# Shaping a nanobody against a Bacillaceae group-specific protein

The target is a group-specific protein from Bacillaceae, or possibly one domain of it. The site combines a helical stretch, a second helix later in the chain and nearby loops. The binder is a 112-residue nanobody, numbered sequentially rather than by an antibody scheme. Every structure and binding outcome here is computed, not measured.

Target sequence: MPNDPRYNQQYPNDTQHTQQAQHPNLRQQQYIPQEPTPQQVQHAVGTNYLYLKDPVLQIVRPWVQYGIQETQHNPIPHAMTELAAIMFLIGKGYDQQLAHYIVESWEKNGQF

Starting binder: EVQLVESGGGLVQAGGSLRLSCVASGITLSNDDLAWYRQPPGNERDWVATILGVLTAYADSVKGRFTVSRDNAKNTLYLQMNSLEPEDTATYYCWDPTNDIWGQGTLVTVSS

Structure prediction before any mutation:
């Protein structure tokens, strides 16, 4: 029986800290949703999307390297926002070069 | 009735080119994701290339030499393979993950 690509890779387990609010800005309820439990992840997706890992990471990794290089001259939040905006436009179907130029056109003195 | 059929495999000398075709019948190829995998003799099935909507991604071992494309009018997925190497010898499979259908495979043998 040939290997099904949906079962070829171990699903990554990402764990992130949640912050306790001690300031007014931390009490706003517009945060990214709480970290899902492993049970929530398994229930929602199982192993049905593991095949996306290799092709998605092949597309994304060069852009992550671009973003890392940007942190040498820009604050981390700016570099991460720039990378995320480019990836968001690419995900909407913009050509990669055009997406990059669009986001660059928003900057003034290396800032948004 | 519903099937993917690969063709275009065969024997080719190193440095040569082949174009594989994968024709769907009984269904329309997904607009989302379509992939090529290959299984070298005696080995597990390896990812080769994927169309992710308007984007394409390639395994490092084939990047720059292989091109994946589709022709919706012909309901066909293609893999153009250039600068073939003996390490490219494998049975090549097309896969439509949305419809969860694999082709039967076409053998590519690259002689040194």
């Amino acid at each position: 029986m040939p290997n099904d690509p949906r079962y070829n890779q171990q699903y990554p387990n990402d764990t992130q800290h949640t912050q306790q609010a001690q300031h007014p800005n931390l009490r706003q309820q517009q945060y990214i949703p709480q970290e899902p439990t492993p049970q929530q992840v398994q229930h929602a997706v199982g192993t049905n999307y593991l095949y996306l890992k290799d092709p998605v990471l092949q597309i994304v990794r060069p852009w992550v390297q671009y973003g890392i290089q940007e942190t040498q001259h820009n604050p981390i939040p700016h570099a991460m926002t720039e990378l995320a905006a480019i990836m968001f436009l690419i995900g909407k179907g913009y050509d990669q070069q055009l997406a990059h130029y669009i986001v660059e056109s928003w900057e003034k003195n290396g800032q948004f | 009735e519903v099937q993917l059929v690969e063709s275009g495999g065969g024997l080719v000398q190193a440095g040569g080119s082949l174009r594989l075709s994968c024709v769907a019948s009984g269904i329309t190829l997904s607009n989302d994701d379509l992939a090529w995998y290959r299984q070298p003799p005696g080995n597990e099935r390896d990812w080769v290339a994927t169309i992710l909507g308007v984007l394409t991604a390639y395994a490092d071992s084939v990047k720059g030499r292989f091109t994946v494309s589709r022709d919706n009018a012909k309901n066909t997925l293609y893999l153009q393979m250039n600068s073939l190497e003996p390490e490219d010898t494998a049975t090549y499979y097309c896969w439509d993950p949305t419809n969860d259908i694999w082709g039967q495979g076409t053998l590519v043998t690259v002689s040194s």

Initially, the binder's D33 in CDR1 and W95 and P97 in CDR3 gather around target Y51. CDR2 lies against target P55, V56, I59 and I90, while framework residues W47 and D60 meet target Q58. Mutations always refer to the binder, and each variant is built on the best design so far.

## T50M, L55V and A59N

Carrying these CDR2 mutations, the binder is predicted to bind more strongly than the starting design. T50 rests only on target P55, whereas the longer, nonpolar methionine also reaches Y51. Shortening L55 to valine keeps target I90 but gives up I59, and N59 just brushes target Q58. The added packing on Y51 may help, though no mutation is tested separately. All three are carried forward.

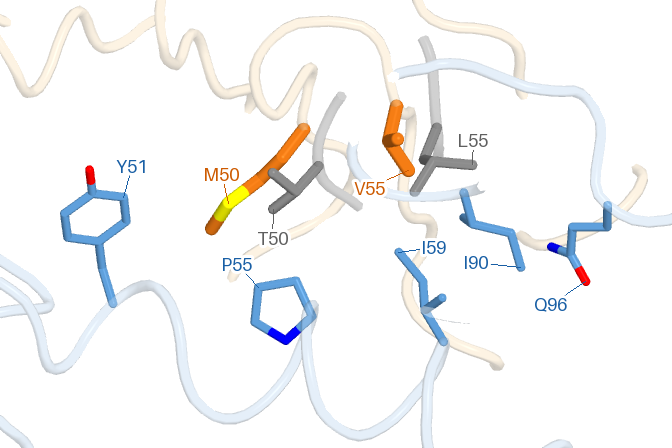
L55V and T50M near target Y51, P55, I59 and I90, with old side chains gray, new ones orange and target residues blue. Throughout, dashed lines are the polar contacts of just the one model drawn; the description keeps to bonds found in a majority of the models.

## D33M, A57V and W95Q

This combination seems highly unfavorable to predicted binding, and the model cannot place the binder reliably. It removes D33's hydrogen bond to target Y51 and the W95 ring lying against that tyrosine, while enlarging A57 beside target P55 and I59. Disrupting the surroundings of Y51 is a plausible cause, but the effects cannot be separated.

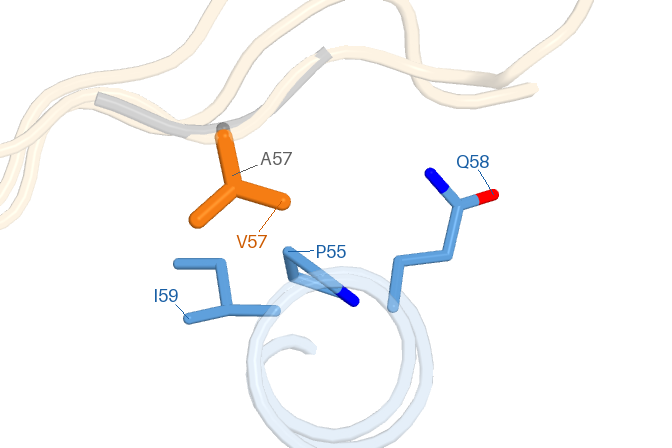
A57V near target P55, Q58 and I59, with the variant laid onto the earlier pose.

## L52M, V55L and P97I

For this variant, modelled association is disfavored relative to the best design so far. In CDR2, M52 turns a glancing contact with target P55 into packing, and L55 extends beyond target I90 to I59 and Q96. I97 still meets target Y51. However, the binder's D33 loses Y51 and its W47 loses Q58, suggesting that the added bulk displaces more useful contacts.

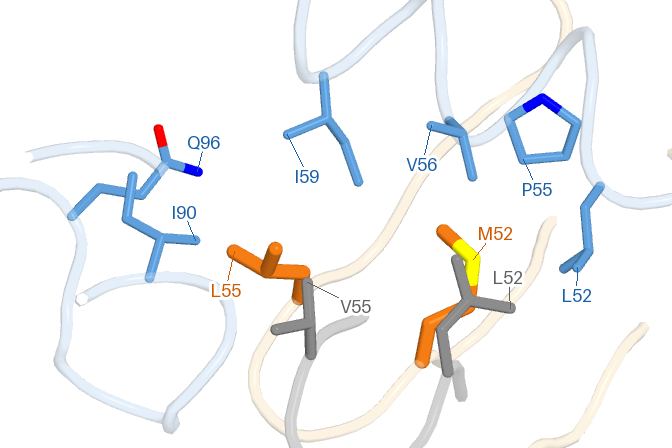
V55L and L52M near target L52, P55, V56, I59, I90 and Q96.

## D33G

With D33G, the binder is expected to bind more weakly. Aspartate packs against target Y51 and hydrogen-bonds to it, and glycine, lacking a side chain, does neither. The pose shifts: V55 reaches target I59 and Q96, while W47 and D60 release target Q58. D33 may therefore help set the whole binder's orientation.

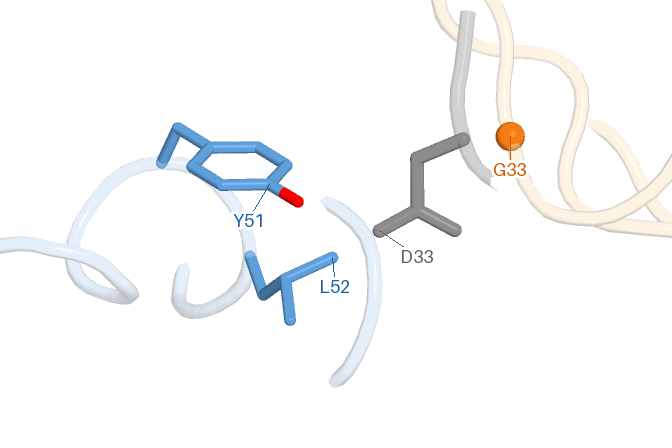
D33G near target Y51 and L52.

## V55F

V55F appears unfavorable to predicted binding. The ring keeps valine's contact with target I90 and adds I59 and Q96, but D33 stops packing on target Y51, and W47 and D60 lose target Q58. As with leucine, a larger residue here seems to gain local contacts at the expense of the fit elsewhere.

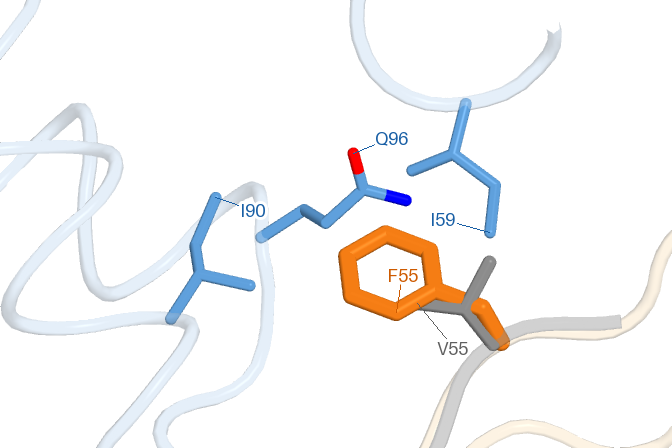
V55F near target I59, I90 and Q96, with the old binder laid onto the new pose.

## D33V, V54Q and N59T

Computed association for this variant is on par with the best design so far, which stays unchanged. V33 cannot hydrogen-bond through its side chain and only grazes target Y51. In CDR2, Q54 adds target Y94 to valine's contact with G93, while T59 loses the faint touch on Q58. W47 and D60 also leave target Q58, and V55 gains I59 and Q96. Gains may offset losses, so D33's hydrogen bond is apparently not indispensable.

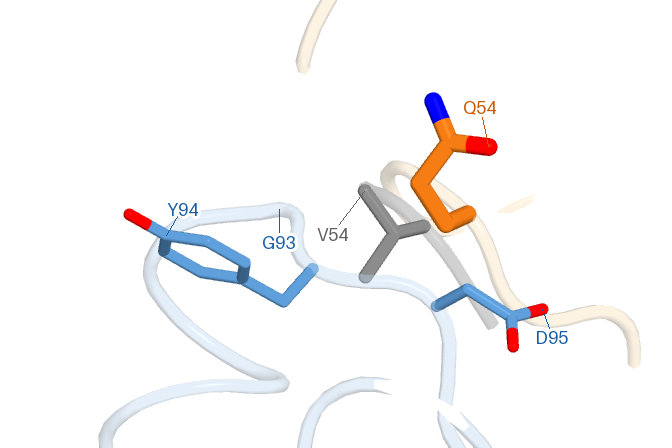
V54Q near target G93, Y94 and D95, with the old binder laid onto the new pose.

## L52I, A57K and D100N

Carrying these mutations, the binder is predicted to be far weaker, with no dependable pose. Beforehand, its L52 skims target L52, P55 and V56, A57 rests on P55 and I59, and D100 in CDR3 has no lasting contact. Side-chain branching, bulk and charge change together, so the cause is unresolved.

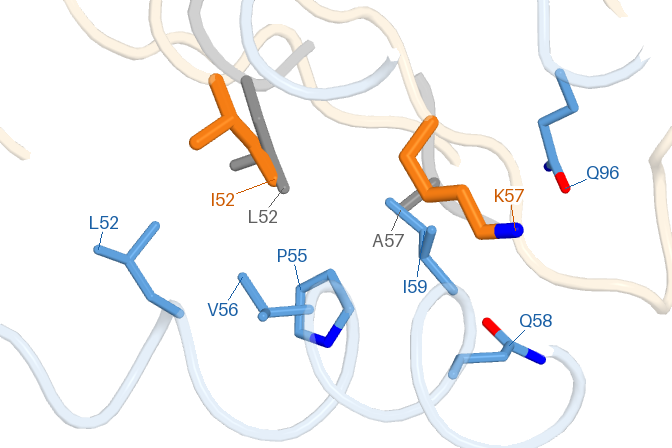
A57K and L52I near target L52, P55, V56, Q58, I59 and Q96.

## Y58P

Y58P seems favorable to predicted binding and is carried forward. Both tyrosine and proline at this CDR2 position make only marginal contact with target Q58. The binder's D60 now packs on Q58, while A57 eases away from target P55 and I59. These contacts hardly explain the gain. Proline restricts the backbone and may hold this segment in a useful shape.

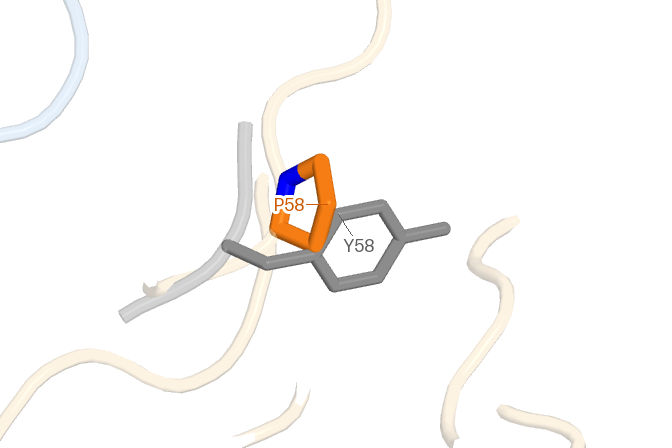
Y58P, with no target residue close enough to be drawn.

## D33Y, W95N and P97M

For this variant, modelled association is strongly disfavored, and no reliable pose emerges. All three original residues contact target Y51. The mutations replace a small hydrogen-bond partner with a bulky ring, a broad ring with a small amide, and rigid proline with a flexible chain. Together they probably dismantle the fit around the tyrosine.

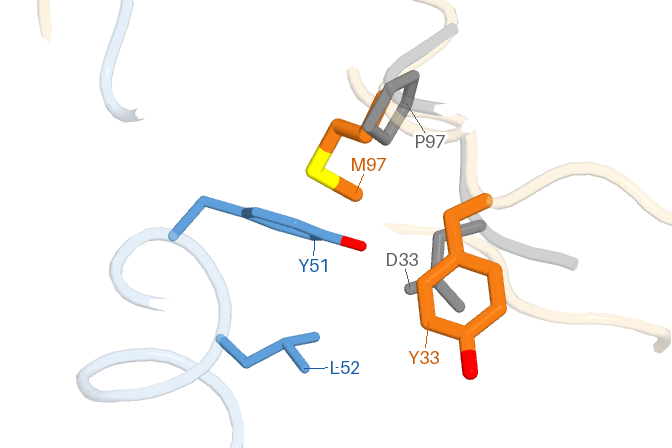
P97M and D33Y near target Y51 and L52, with the variant laid onto the earlier pose.

## N59L

With N59L, predicted binding is about the same, and asparagine stays. Either side chain only brushes target Q58, which may be why polarity matters little here. New hydrogen bonds to Q58 from D60 and the P58 backbone bring no clear benefit.

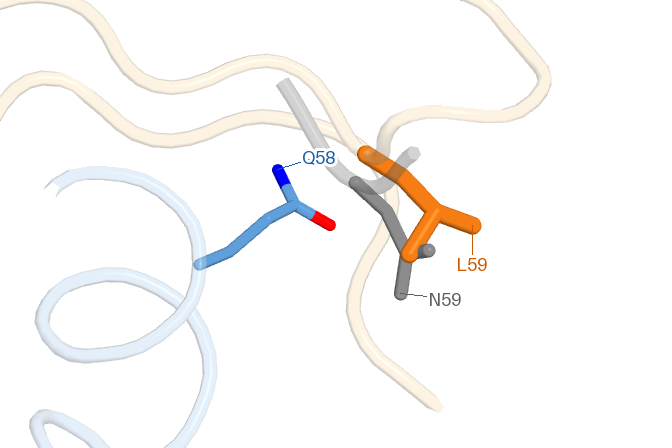
N59L near target Q58.

## D33E

D33E appears unfavorable in the predictions. Glutamate preserves the charge, the hydrogen bond and the packing on target Y51. Elsewhere, A57 regains target P55 and the P58 backbone bonds to target Q58, while V55 loses its contact with target G91. The contacts give no clear explanation, though the longer side chain may fit the spacing less well.

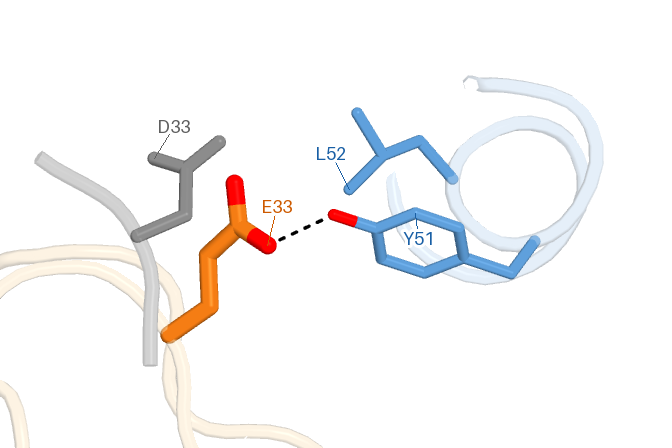
D33E near target Y51 and L52.

## P97G

For the binder carrying P97G, computed association matches the best design so far, and proline stays. Glycine gives up the packing on target Y51. The binder's L52 settles onto target L52 and P55, while V54 leaves target G93. Proline's contact thus seems dispensable, or readily compensated.

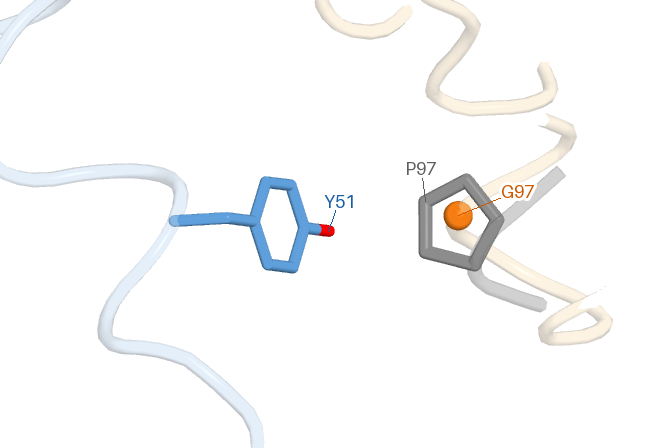
P97G near target Y51.

## A57K

Carrying A57K alone, the binder is predicted to be stronger, and the mutation is kept. Alanine by now only skims target P55 and I59. Lysine packs against target Q58 and I59 and hydrogen-bonds to Q58, a good use of a long hydrocarbon chain with a polar tip. New hydrogen bonds also join W47 to target D54 and N59 to target Q58. The earlier poor result with A57K may therefore reflect L52I, D100N or the absence of Y58P.

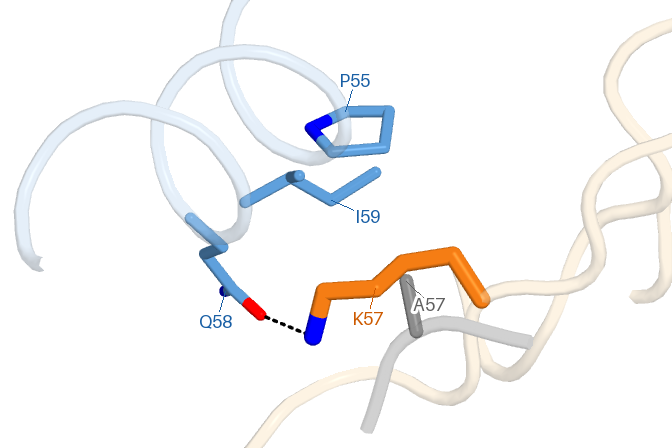
A57K near target P55, Q58 and I59.

## L52F, K57Y and N59L

These mutations seem highly unfavorable to predicted binding, leaving the pose uncertain. They remove the K57 and N59 side chains that hydrogen-bond to target Q58, and put a ring where the binder's L52 skims target L52 and P55. Crowding or lost hydrogen bonds could be responsible. N59L was neutral earlier, but asparagine had no such bond then.

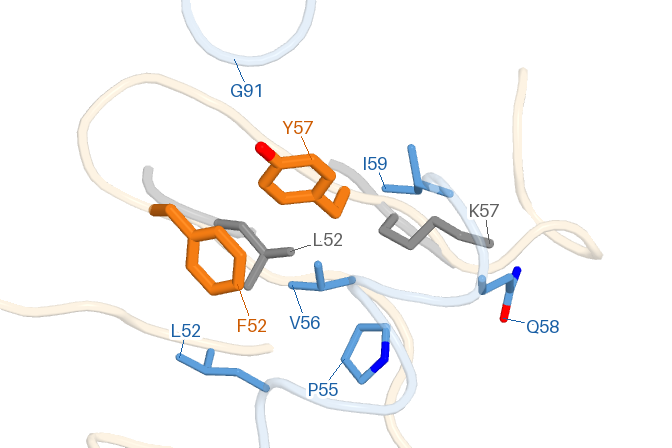
K57Y and L52F near target L52, P55, V56, Q58, I59 and G91.

## M50L, N59T and P97L

For this variant, modelled association is strongly disfavored, without a trustworthy pose. M50 had spanned target Y51 and P55, N59 had bonded to Q58, and P97 had rested on Y51. The branched replacements could disturb any of these fits, and this variant alone cannot say which.

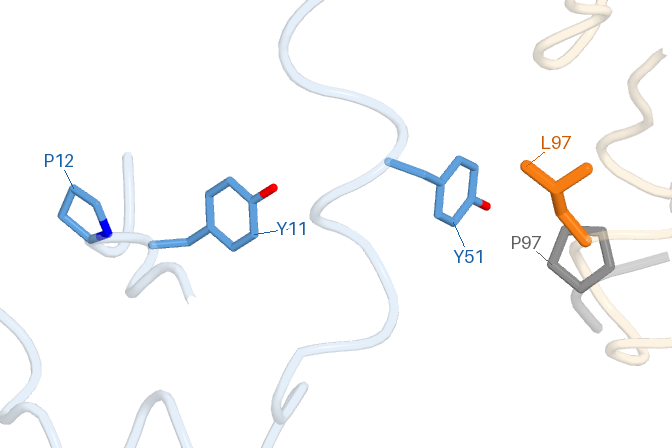
P97L near target Y11, P12 and Y51.

## V55D, N99Y and D100E

With these mutations, the binder is expected to be much weaker and cannot be placed confidently. V55D puts a charge where valine packs on target G91, which could be costly if it is shielded from water. N99 and D100 in CDR3 have no persistent target contacts, but enlarging them may also contribute.

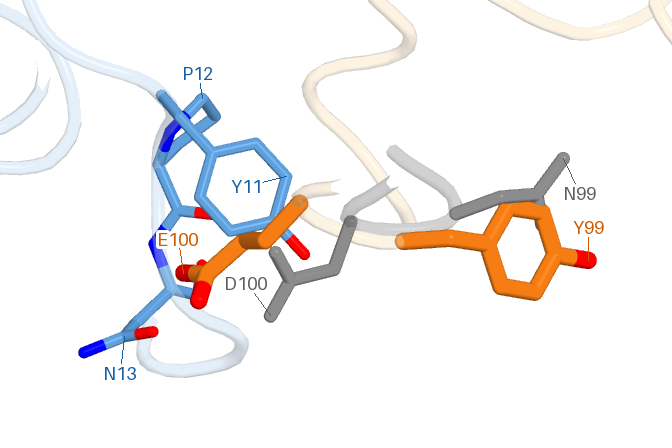
D100E and N99Y near target Y11, P12 and N13, with the variant laid onto the earlier pose.

## P97L

P97L alone appears highly unfavorable to predicted binding, again with no reliable pose. It could therefore account for the result with M50L and N59T. Since glycine was tolerated, leucine's bulk beside target Y51 is a likelier problem than the loss of proline's contact or rigidity.

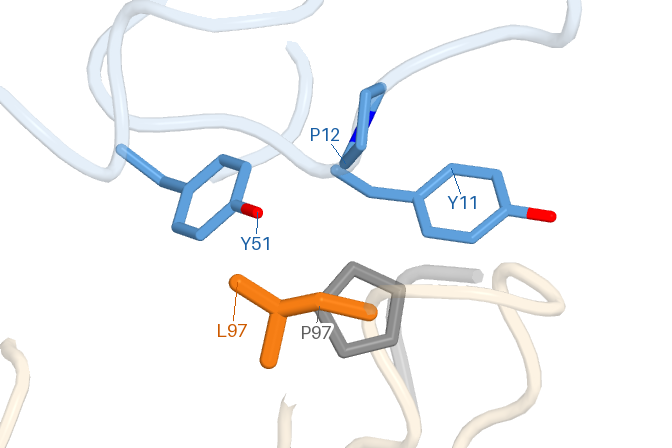
P97L near target Y11, P12 and Y51, with the variant laid onto the earlier pose.

## P97Y

For the binder carrying P97Y, computed association is strongly disfavored. Tyrosine still packs on target Y51 and adds a hydrogen bond to the backbone of target N48, while framework Y37 loses its contact with target P5. The contacts scarcely explain so large a drop, but it fits a preference for small residues at position 97.

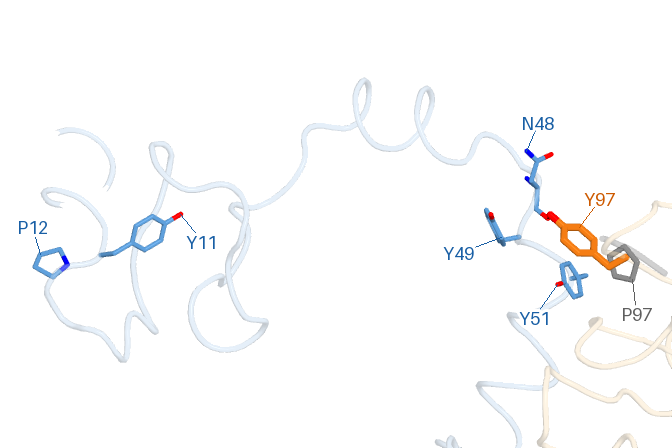
P97Y near target Y11, P12, N48, Y49 and Y51.

## The final design

The best design overall carries T50M, L55V, A57K, Y58P and A59N. It is predicted to bind far better than the start, with a confidently modelled interface.

Final binder: EVQLVESGGGLVQAGGSLRLSCVASGITLSNDDLAWYRQPPGNERDWVAMILGVVTKPNDSVKGRFTVSRDNAKNTLYLQMNSLEPEDTATYYCWDPTNDIWGQGTLVTVSS

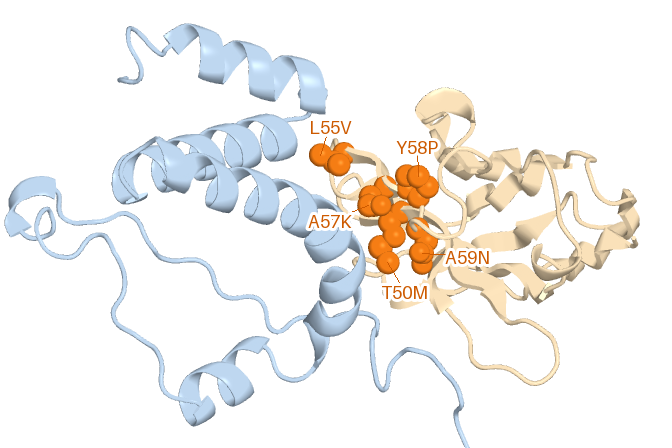
The final complex, with the target pale blue, the binder pale orange and side chains that differ from the start as orange spheres.

## What this target wants

The predictions favor a close fit around target Y51: a short hydrogen-bonding aspartate at binder position 33, nonpolar packing from M50 and W95, and a small residue at 97. The separate contributions of M50 and W95 remain untested.

Around target Q58, they favor a long, polar-tipped lysine at binder position 57 next to proline at 58, with N59 and the D60 backbone also forming hydrogen bonds. W47 spans target D54, P55 and Q58. At the edges, the binder's V54 and V55 rest on target K92 and G91, and its Y37 and W102 cover target P5.

The predictions discourage bulk at binder positions 55 and 97, glycine or glutamate at 33, and replacing several partners of Y51 or Q58 at once. Extra contacts tend not to pay when they loosen the hold on those two target residues.